Client: How does a binder grip a site that mixes exposed strand backbone, greasy patches and charges of both signs? My target is a DUF6950 domain-containing protein from Roseobacteraceae.

Its sequence is: MTRLQLFIQGWLAEPARWGVSDCCLSALDWAGQVRGLDLTGDLRLTYEDAAQAQRVTRFFTQPLRIAREYLEIRAGCAPTQDPVRGDVALFKLWHPGRGQPLPVAGICIEPGNFVCRGGQEDGARIHSARPERLMGAWEVGYVEG

My starting minibinder, 63 residues long, is: MKEIVLKTYQDGEFEASIIDDNGRIAINVLTPDGEIESYVPSDETNAEAAERFKRVHRLVFDN

Predicted starting complex, target first:
């Protein structure tokens, strides 16, 4: 089992929790694991629900700002137009509870194919998508193994 | 809001359900290793979605 597979399969162990293991923190934790950094330490436990998450991080309205700060500046991940397996991406998924597409952070499992952690209310789930358009993507530097 | 199961099929240890999730079609697959959900694009058939799920499962679970 590869490091990426182990990480994604870990999403099935328990439901996501806001401020611990939501889709944004999970994607950042993956990048941190690959690059040997604790990217999420200043964000962990600073919010407990979606409204607090938006207030603290502004993820739902300014997701690129957070991604650039943590992935480009802190982790040194270069932006890319052609993400490969292991890279992090931002894209929109339909959110049934809010009836609209919302930004999510996910991981590329092959070009054009992405997964993200389900929300706290979704249970322990992997969401998958093939978005026609990304909001952004970053080279994490993962070597399969 | 509620999920409505439209169709279910079995493929070995996998059980795939096509659902209407609050106005959006999704595929929910129960596997021995857990549950994977994917939203079907408006231009994708159910057969294409099923093949996409098999690919996702392989990329996440198979060595």
């Amino acid at each position: 089992m590869t490091r990426l597979q182990l990480f994604i399969q870990g999403w099935l162990a328990e439901p996501a929790r806001w401020g611990v293991s939501d889709c944004c923190l999970s994607a950042l934790d993956w990048a941190g694991q690959v690059r040997g950094l604790d990217l999420t330490g200043d964000l962990r436990l600073t919010y407990e629900d979606a409204a607090q998450a938006q207030r603290v991080t502004r993820f739902f309205t300014q997701p690129l700002r957070i991604a650039r700060e943590y992935l480009e500046i802190r982790a040194g991940c270069a932006p890319t137009q052609d993400p490969v397996r292991g890279d992090v991406a931002l894209f929109k998924l339909w959110h049934p509870g809010r009836g609209q597409p919302l930004p999510v952070a996910g991981i590329c499992i092959e070009p054009g194919n992405f997964v993200c952690r389900g929300g706290q209310e979704d249970g322990a789930r992997i969401h998958s998508a093939r978005p026609e358009r990304l909001m952004g993507a970053w080279e994490v530097g993962y070597v399969e193994g | 809001m509620k999920e409505i199961v439209l169709k279910t099929y079995q493929d070995g240890e996998f059980e795939a359900s096509i659902i209407d999730d609050n106005g959006r079609i999704a595929i929910n697959v129960l596997t021995p290793d857990g549950e994977i959900e994917s939203y079907v694009p408006s231009d994708e058939t159910n057969a294409e979605a099923a093949e996409r799920f098999k690919r996702v499962h392989r990329l996440v679970f198979d060595n």

Consultant: Backbone needs hydrogen-bond partners, nonpolar patches need cover, and charges need suitable neighbours. Every structure and outcome here is computed, with no measurement behind it. Each step is compared with the parent, the best design so far, and substitutions are always in the binder.

Client: Binder Glu35, in strand 4, forms a salt bridge with target Arg125. With E35S, is binding tightened or loosened?

Consultant: Tightened, by the look of the prediction, so E35S is kept. The bridge goes, but Ser35 makes a backbone hydrogen bond with target Ile126. Better strand pairing may outweigh the lost charge pair.

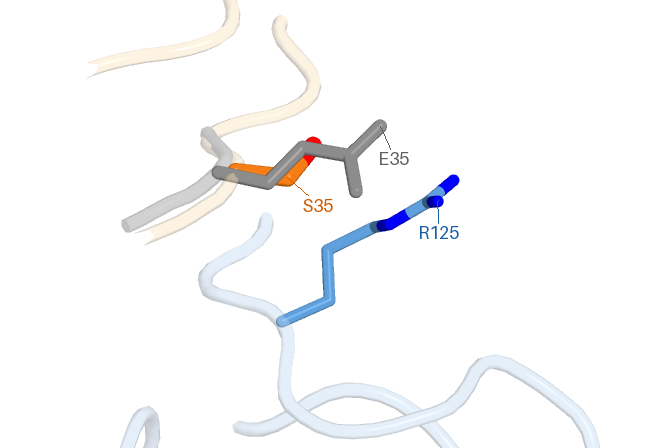
E35S beside target Arg125, with the old side chain gray, the new one orange and target residues blue. The close-ups each come from a single predicted structure, whose polar contacts are dashed; some don't hold up in repeat predictions, and the text doesn't count them.

Client: Binder Met1 rests against target Pro96. Does M1F damage the interface?

Consultant: Yes, predicted binding suffers, and the parent stays. The complex cannot be modelled with confidence, so there are no reliable contacts to explain why.

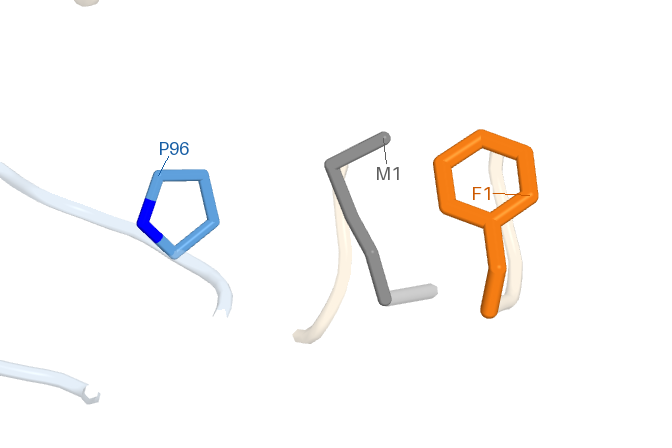
M1F beside target Pro96.

Client: Binder Arg24, in strand 3, lies against target Trp94. Say we make R24K: gain, loss or no real change?

Consultant: A predicted loss, so arginine stays. Lysine still reaches the tryptophan, but its amine may suit an aromatic ring less well than a flat guanidinium does.

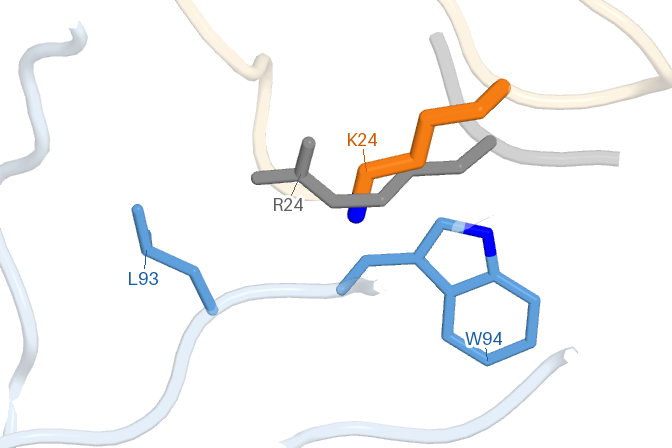
R24K beside target Leu93 and Trp94.

Client: Binder Glu3, in strand 1, has no lasting contact with the target. Will E3R let the binder engage more strongly?

Consultant: Yes, much more strongly in the prediction, and E3R joins the parent. Oddly, Arg3 sits near target Arg125, another positive charge. The benefit may be indirect: binder Tyr39 now meets target Trp94, and binder Arg52 loses its like-charge encounter with target Arg130.

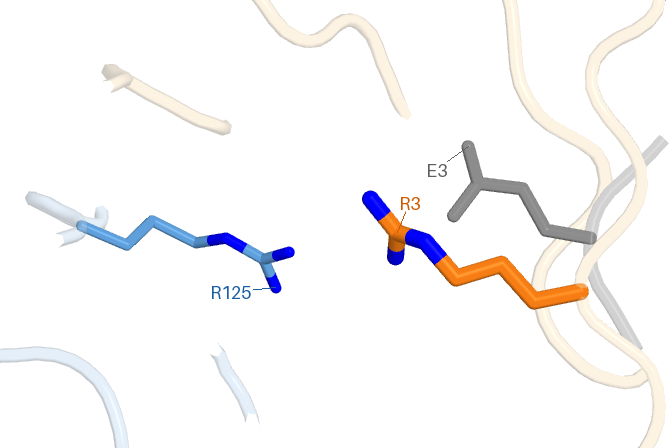
E3R beside target Arg125.

Client: Binder Ser38, in strand 4, grazes target Ser128, while Arg55 on the binder's helix forms a salt bridge with target Glu110. Is complex formation favoured or disfavoured by S38N+R55N?

Consultant: Strongly disfavoured, as computed, and neither is kept. Each asparagine hydrogen-bonds to its predecessor's partner, but the salt bridge disappears. That is a plausible cost, though the two substitutions cannot be separated here.

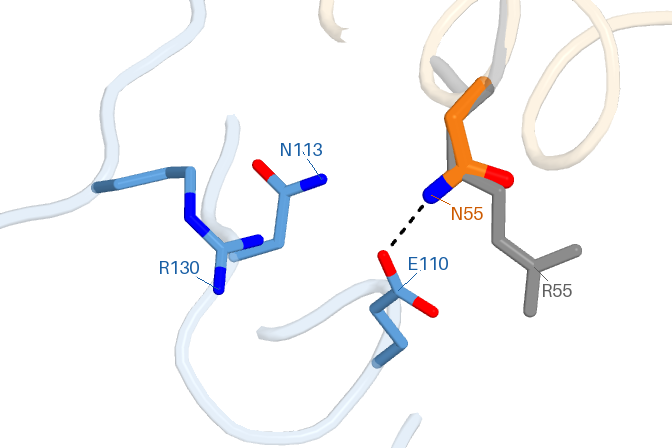
R55N beside target Glu110, Asn113 and Arg130.

Client: Binder Gly34, in strand 4, only brushes target Leu12 and Ala124. Does G34V tighten or loosen binding?

Consultant: It loosens predicted binding greatly, so glycine stays. Valine presses against that leucine, but binder Ser35 loses its backbone bond to target Ile126, and charge contacts shift around target Arg130 and Glu132. A branched side chain may distort a backbone shape that glycine allows.

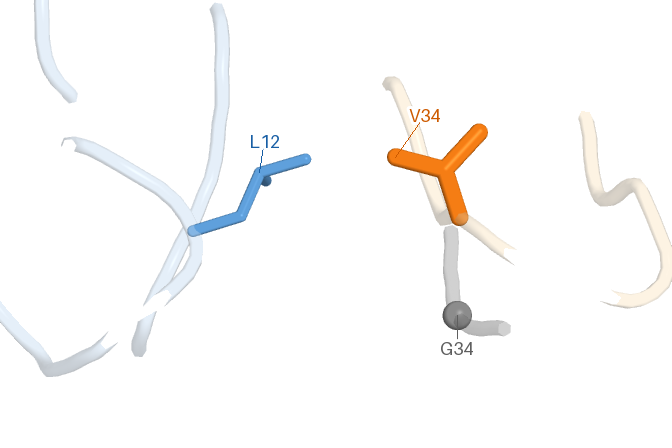
G34V near target Leu12, with the old binder laid onto the new pose.

Client: Binder Val56, on the helix, contacts target Ile109 and Ser128, and binder Arg24 still meets target Trp94. Does R24K+V56I harm the interface?

Consultant: Yes, binding is expected to suffer, so the pair is dropped. Lys24 keeps the tryptophan contact, and Ile56 keeps target Ile109. R24K is the suspect, since it hurts on its own in an earlier parent.

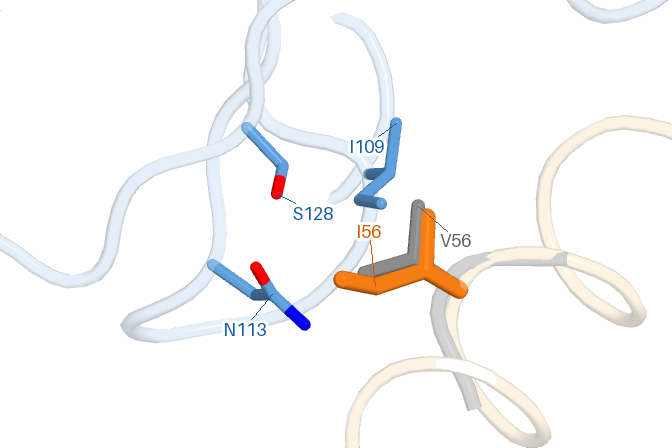
V56I, from the paired substitution, beside target Ile109, Asn113 and Ser128.

Client: Say we make V56I alone, replacing that valine against target Ile109 and Ser128. Gain, loss or no real change?

Consultant: No real change is predicted, and the parent stays. Here isoleucine leans on target Ser128 and lets go of Ile109. The extra carbon seems tolerated, which again points to R24K as the pair's problem.

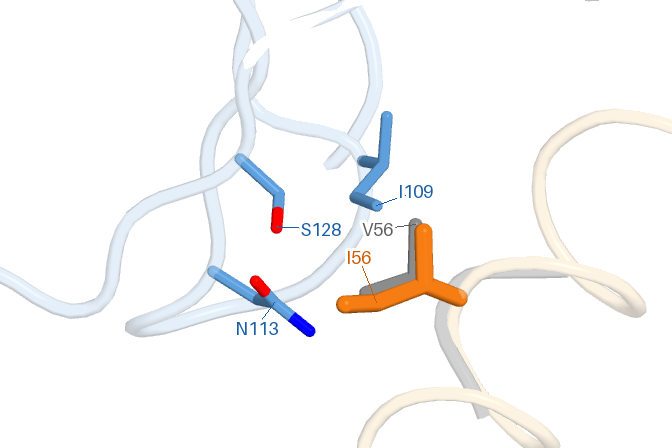
V56I beside target Ile109, Asn113 and Ser128.

Client: Binder Thr31, in strand 3, lightly touches target Leu12. Will T31Q make the binder engage more strongly?

Consultant: No, far less strongly as modelled, so threonine stays. Glutamine finds no stable partner. Binder Leu30 and Gly34 now meet target Arg125, while binder Asp21 and Asn22 leave target Pro96. Threonine may help set how the sheet sits.

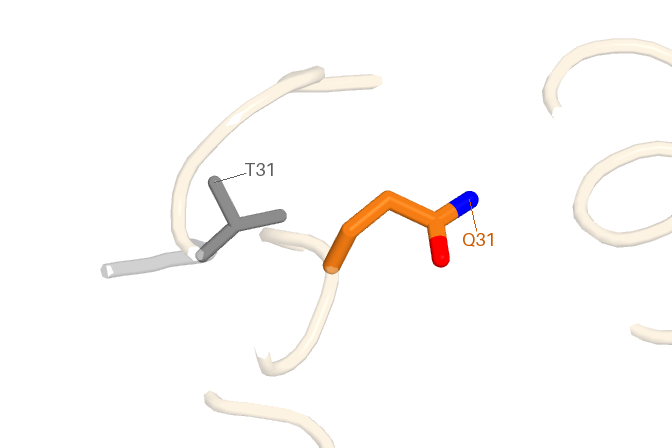
T31Q, with the old binder laid onto the new pose and no target residue close enough to draw.

Client: Binder Arg3 is near target Arg125, and Asp33, in a binder loop, skims target Leu12. Does R3Y+D33N favour or disfavour the complex?

Consultant: The prediction strongly disfavours it, and neither is kept. Tyr3 and Asn33 make only glancing contact with those same partners. Removing an apparent repulsion is no guarantee of improvement; the contacts neither explain the loss nor assign it.

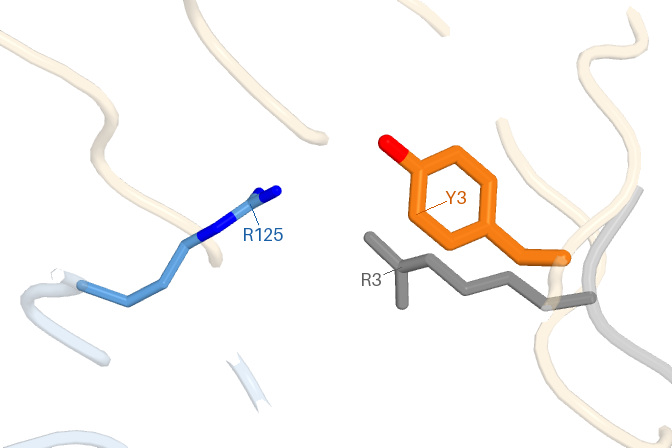
R3Y beside target Arg125.

Client: Binder Leu59, on the helix, nestles against target Ile109 and Glu110, and its backbone hydrogen-bonds to target Gln5 and Arg85. With L59G, is binding tighter or looser?

Consultant: Much looser, by the prediction, so leucine stays. The backbone bonds survive, but the side-chain packing vanishes, and binder Val56 also loses target Ile109. Glycine probably uncovers a nonpolar patch and may weaken the helix.

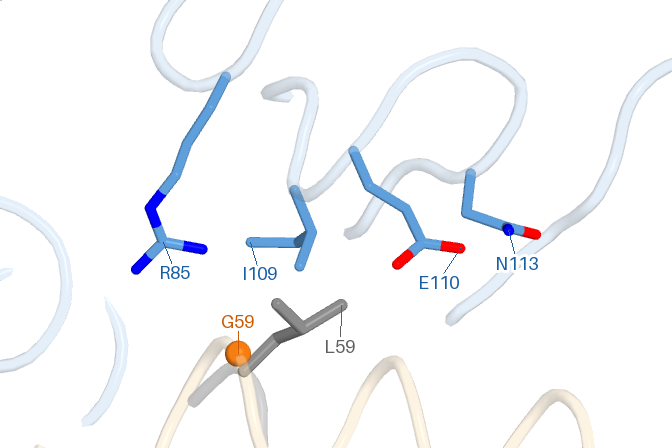
L59G beside target Arg85, Ile109, Glu110 and Asn113.

Client: Back to binder Arg55 and its salt bridge with target Glu110. Can you tell me whether R55H damages the interface?

Consultant: Yes, computed binding suffers, and arginine stays. Histidine touches and hydrogen-bonds to the glutamate but, like asparagine, forms no salt bridge. The position seems to want a positive charge.

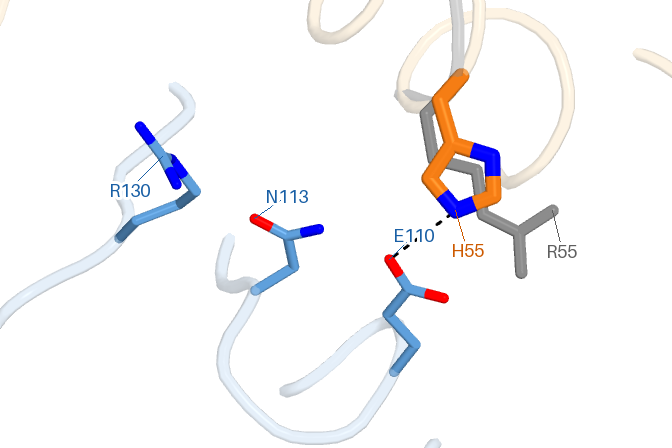
R55H beside target Glu110, Asn113 and Arg130.

Client: Binder Glu37, in strand 4, pairs its backbone with target Ile126 and Ser128. It also lies along target Arg125 and His127, forming a salt bridge with the arginine. Is E37T a gain, a loss or no real change?

Consultant: A large predicted loss, so it is dropped. Threonine keeps the backbone bonds but loses the side-chain contacts, and binder Ser35 loses its bond to target Ile126. Glutamate's reach and charge probably both matter.

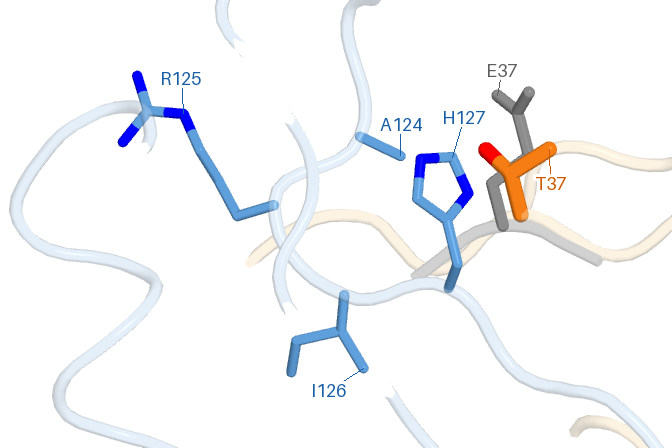
E37T beside target Ala124, Arg125, Ile126 and His127.

Client: Will E37S, replacing that same partner of target Arg125, give stronger engagement?

Consultant: No, predicted binding is weaker, though the fall is smaller than with threonine. Glutamate stays. Serine keeps the backbone pairing, and both it and binder Asn28 hydrogen-bond to target Arg125, perhaps partly replacing the salt bridge.

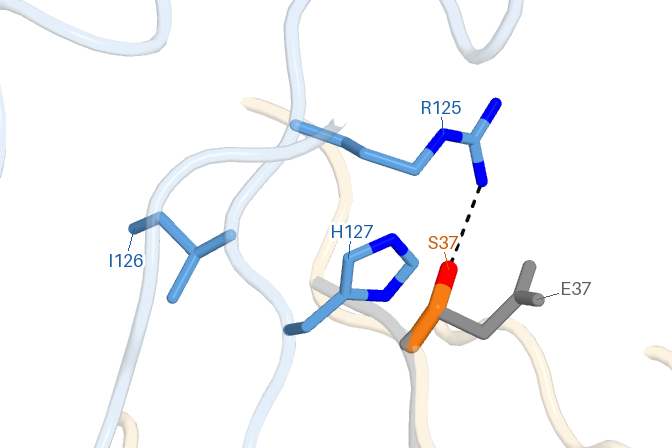
E37S beside target Arg125, Ile126 and His127.

Client: Binder Val56 still sits against target Ile109 and Ser128. Is complex formation favoured or disfavoured by V56L?

Consultant: Strongly disfavoured in the model, so valine stays. Leucine keeps only target Ser128, but so does the tolerated isoleucine, so contacts alone don't explain it. The spot may prefer branching close to the backbone, which valine and isoleucine share.

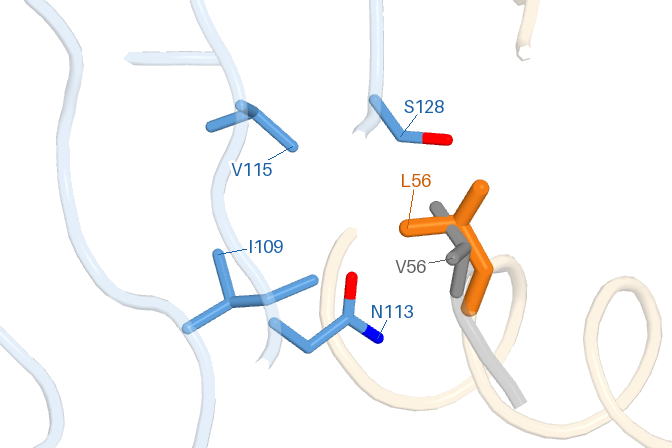
V56L beside target Ile109, Asn113, Val115 and Ser128.

Client: Binder Asp21, in strand 2, touches target Pro96, while Phe53 on the binder's helix has no persistent target contact. With D21V+F53V, is binding tightened or loosened?

Consultant: Greatly tightened, the prediction says, and both enter the parent. Val21 meets the proline, and Val53 just reaches target Ser128. Binder Asp43 and Glu44 gain salt bridges to target Arg130, although binder Ser35 loses its backbone bond. Valine may suit the nonpolar proline better, and a smaller residue at 53 may let the binder resettle, but neither can take sole credit.

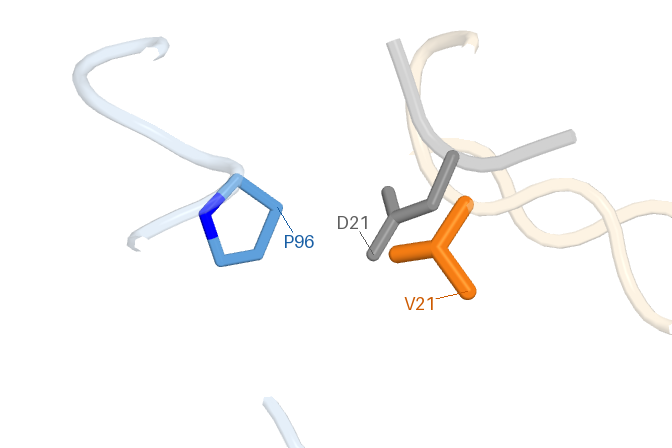
D21V beside target Pro96.

Client: Binder Val60, on the helix, contacts target Ile8 and Ile109, with backbone bonds to target Gln5 and Gln9. Say we make V60S: gain, loss or no real change?

Consultant: No real change in predicted binding, so the parent stays. Serine retains only the bond to target Gln9, which suggests that valine's other contacts contribute little.

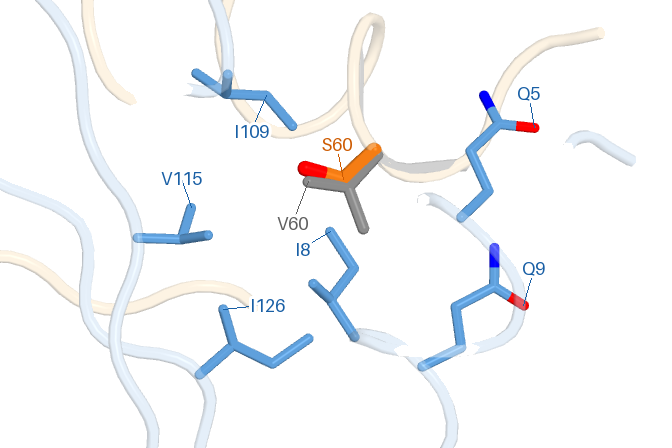
V60S among target Gln5, Ile8, Gln9, Ile109, Val115 and Ile126.

Client: Binder Ala50, also on the helix, has no regular partner on the target. Will A50V let the binder engage more strongly?

Consultant: No, about as strongly by the prediction, and alanine stays. Valine finds no partner either. Binder Arg3 and Glu37 gain contact with target Gly123, while Glu37 loses its salt bridge, so the shifts may cancel.

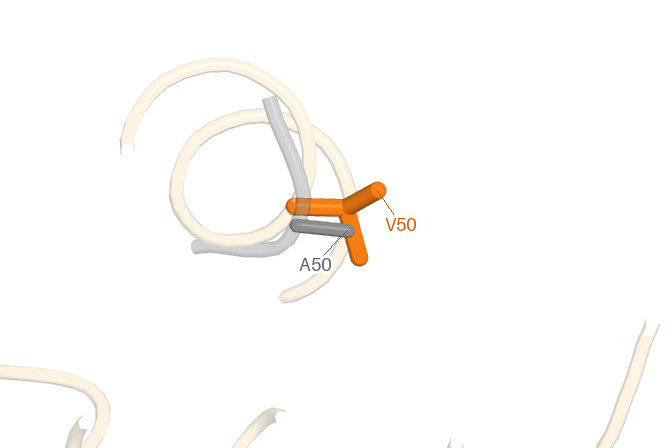
A50V, with no target residue close enough to draw.

Client: Which design ranks highest overall?

Consultant: The one carrying E3R+D21V+E35S+F53V. It is predicted to bind far better than the start, with a confidently modelled interface.

Its sequence is: MKRIVLKTYQDGEFEASIIDVNGRIAINVLTPDGSIESYVPSDETNAEAAERVKRVHRLVFDN

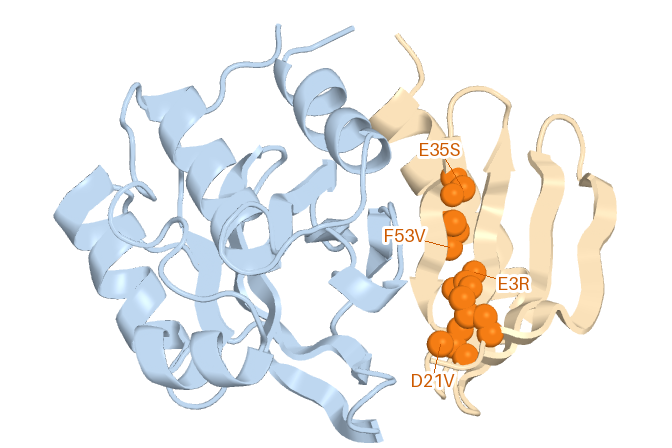
The whole final complex, target pale blue and binder pale orange, with side chains that differ from the start as orange spheres.

Client: So what does this target want from a binder?

Consultant: The predictions favour a strand paired with target Ile126 and Ser128, carrying a long acidic side chain at binder position 37 for target Arg125. On the binder's helix, they favour Arg55 for target Glu110, with Leu59 and a beta-branched residue at 56 near target Ile109. Binder Arg24 suits target Trp94 better than lysine does.

In the binder they also favour Arg3, Ser35, and Val21 together with Val53, while position 50 tolerates valine and 60 tolerates serine. They argue against Phe1, Gln31, Val34 and Leu56, against stripping the side chain from 59, and against trading the salt bridges at 37 and 55 for neutral hydrogen bonds.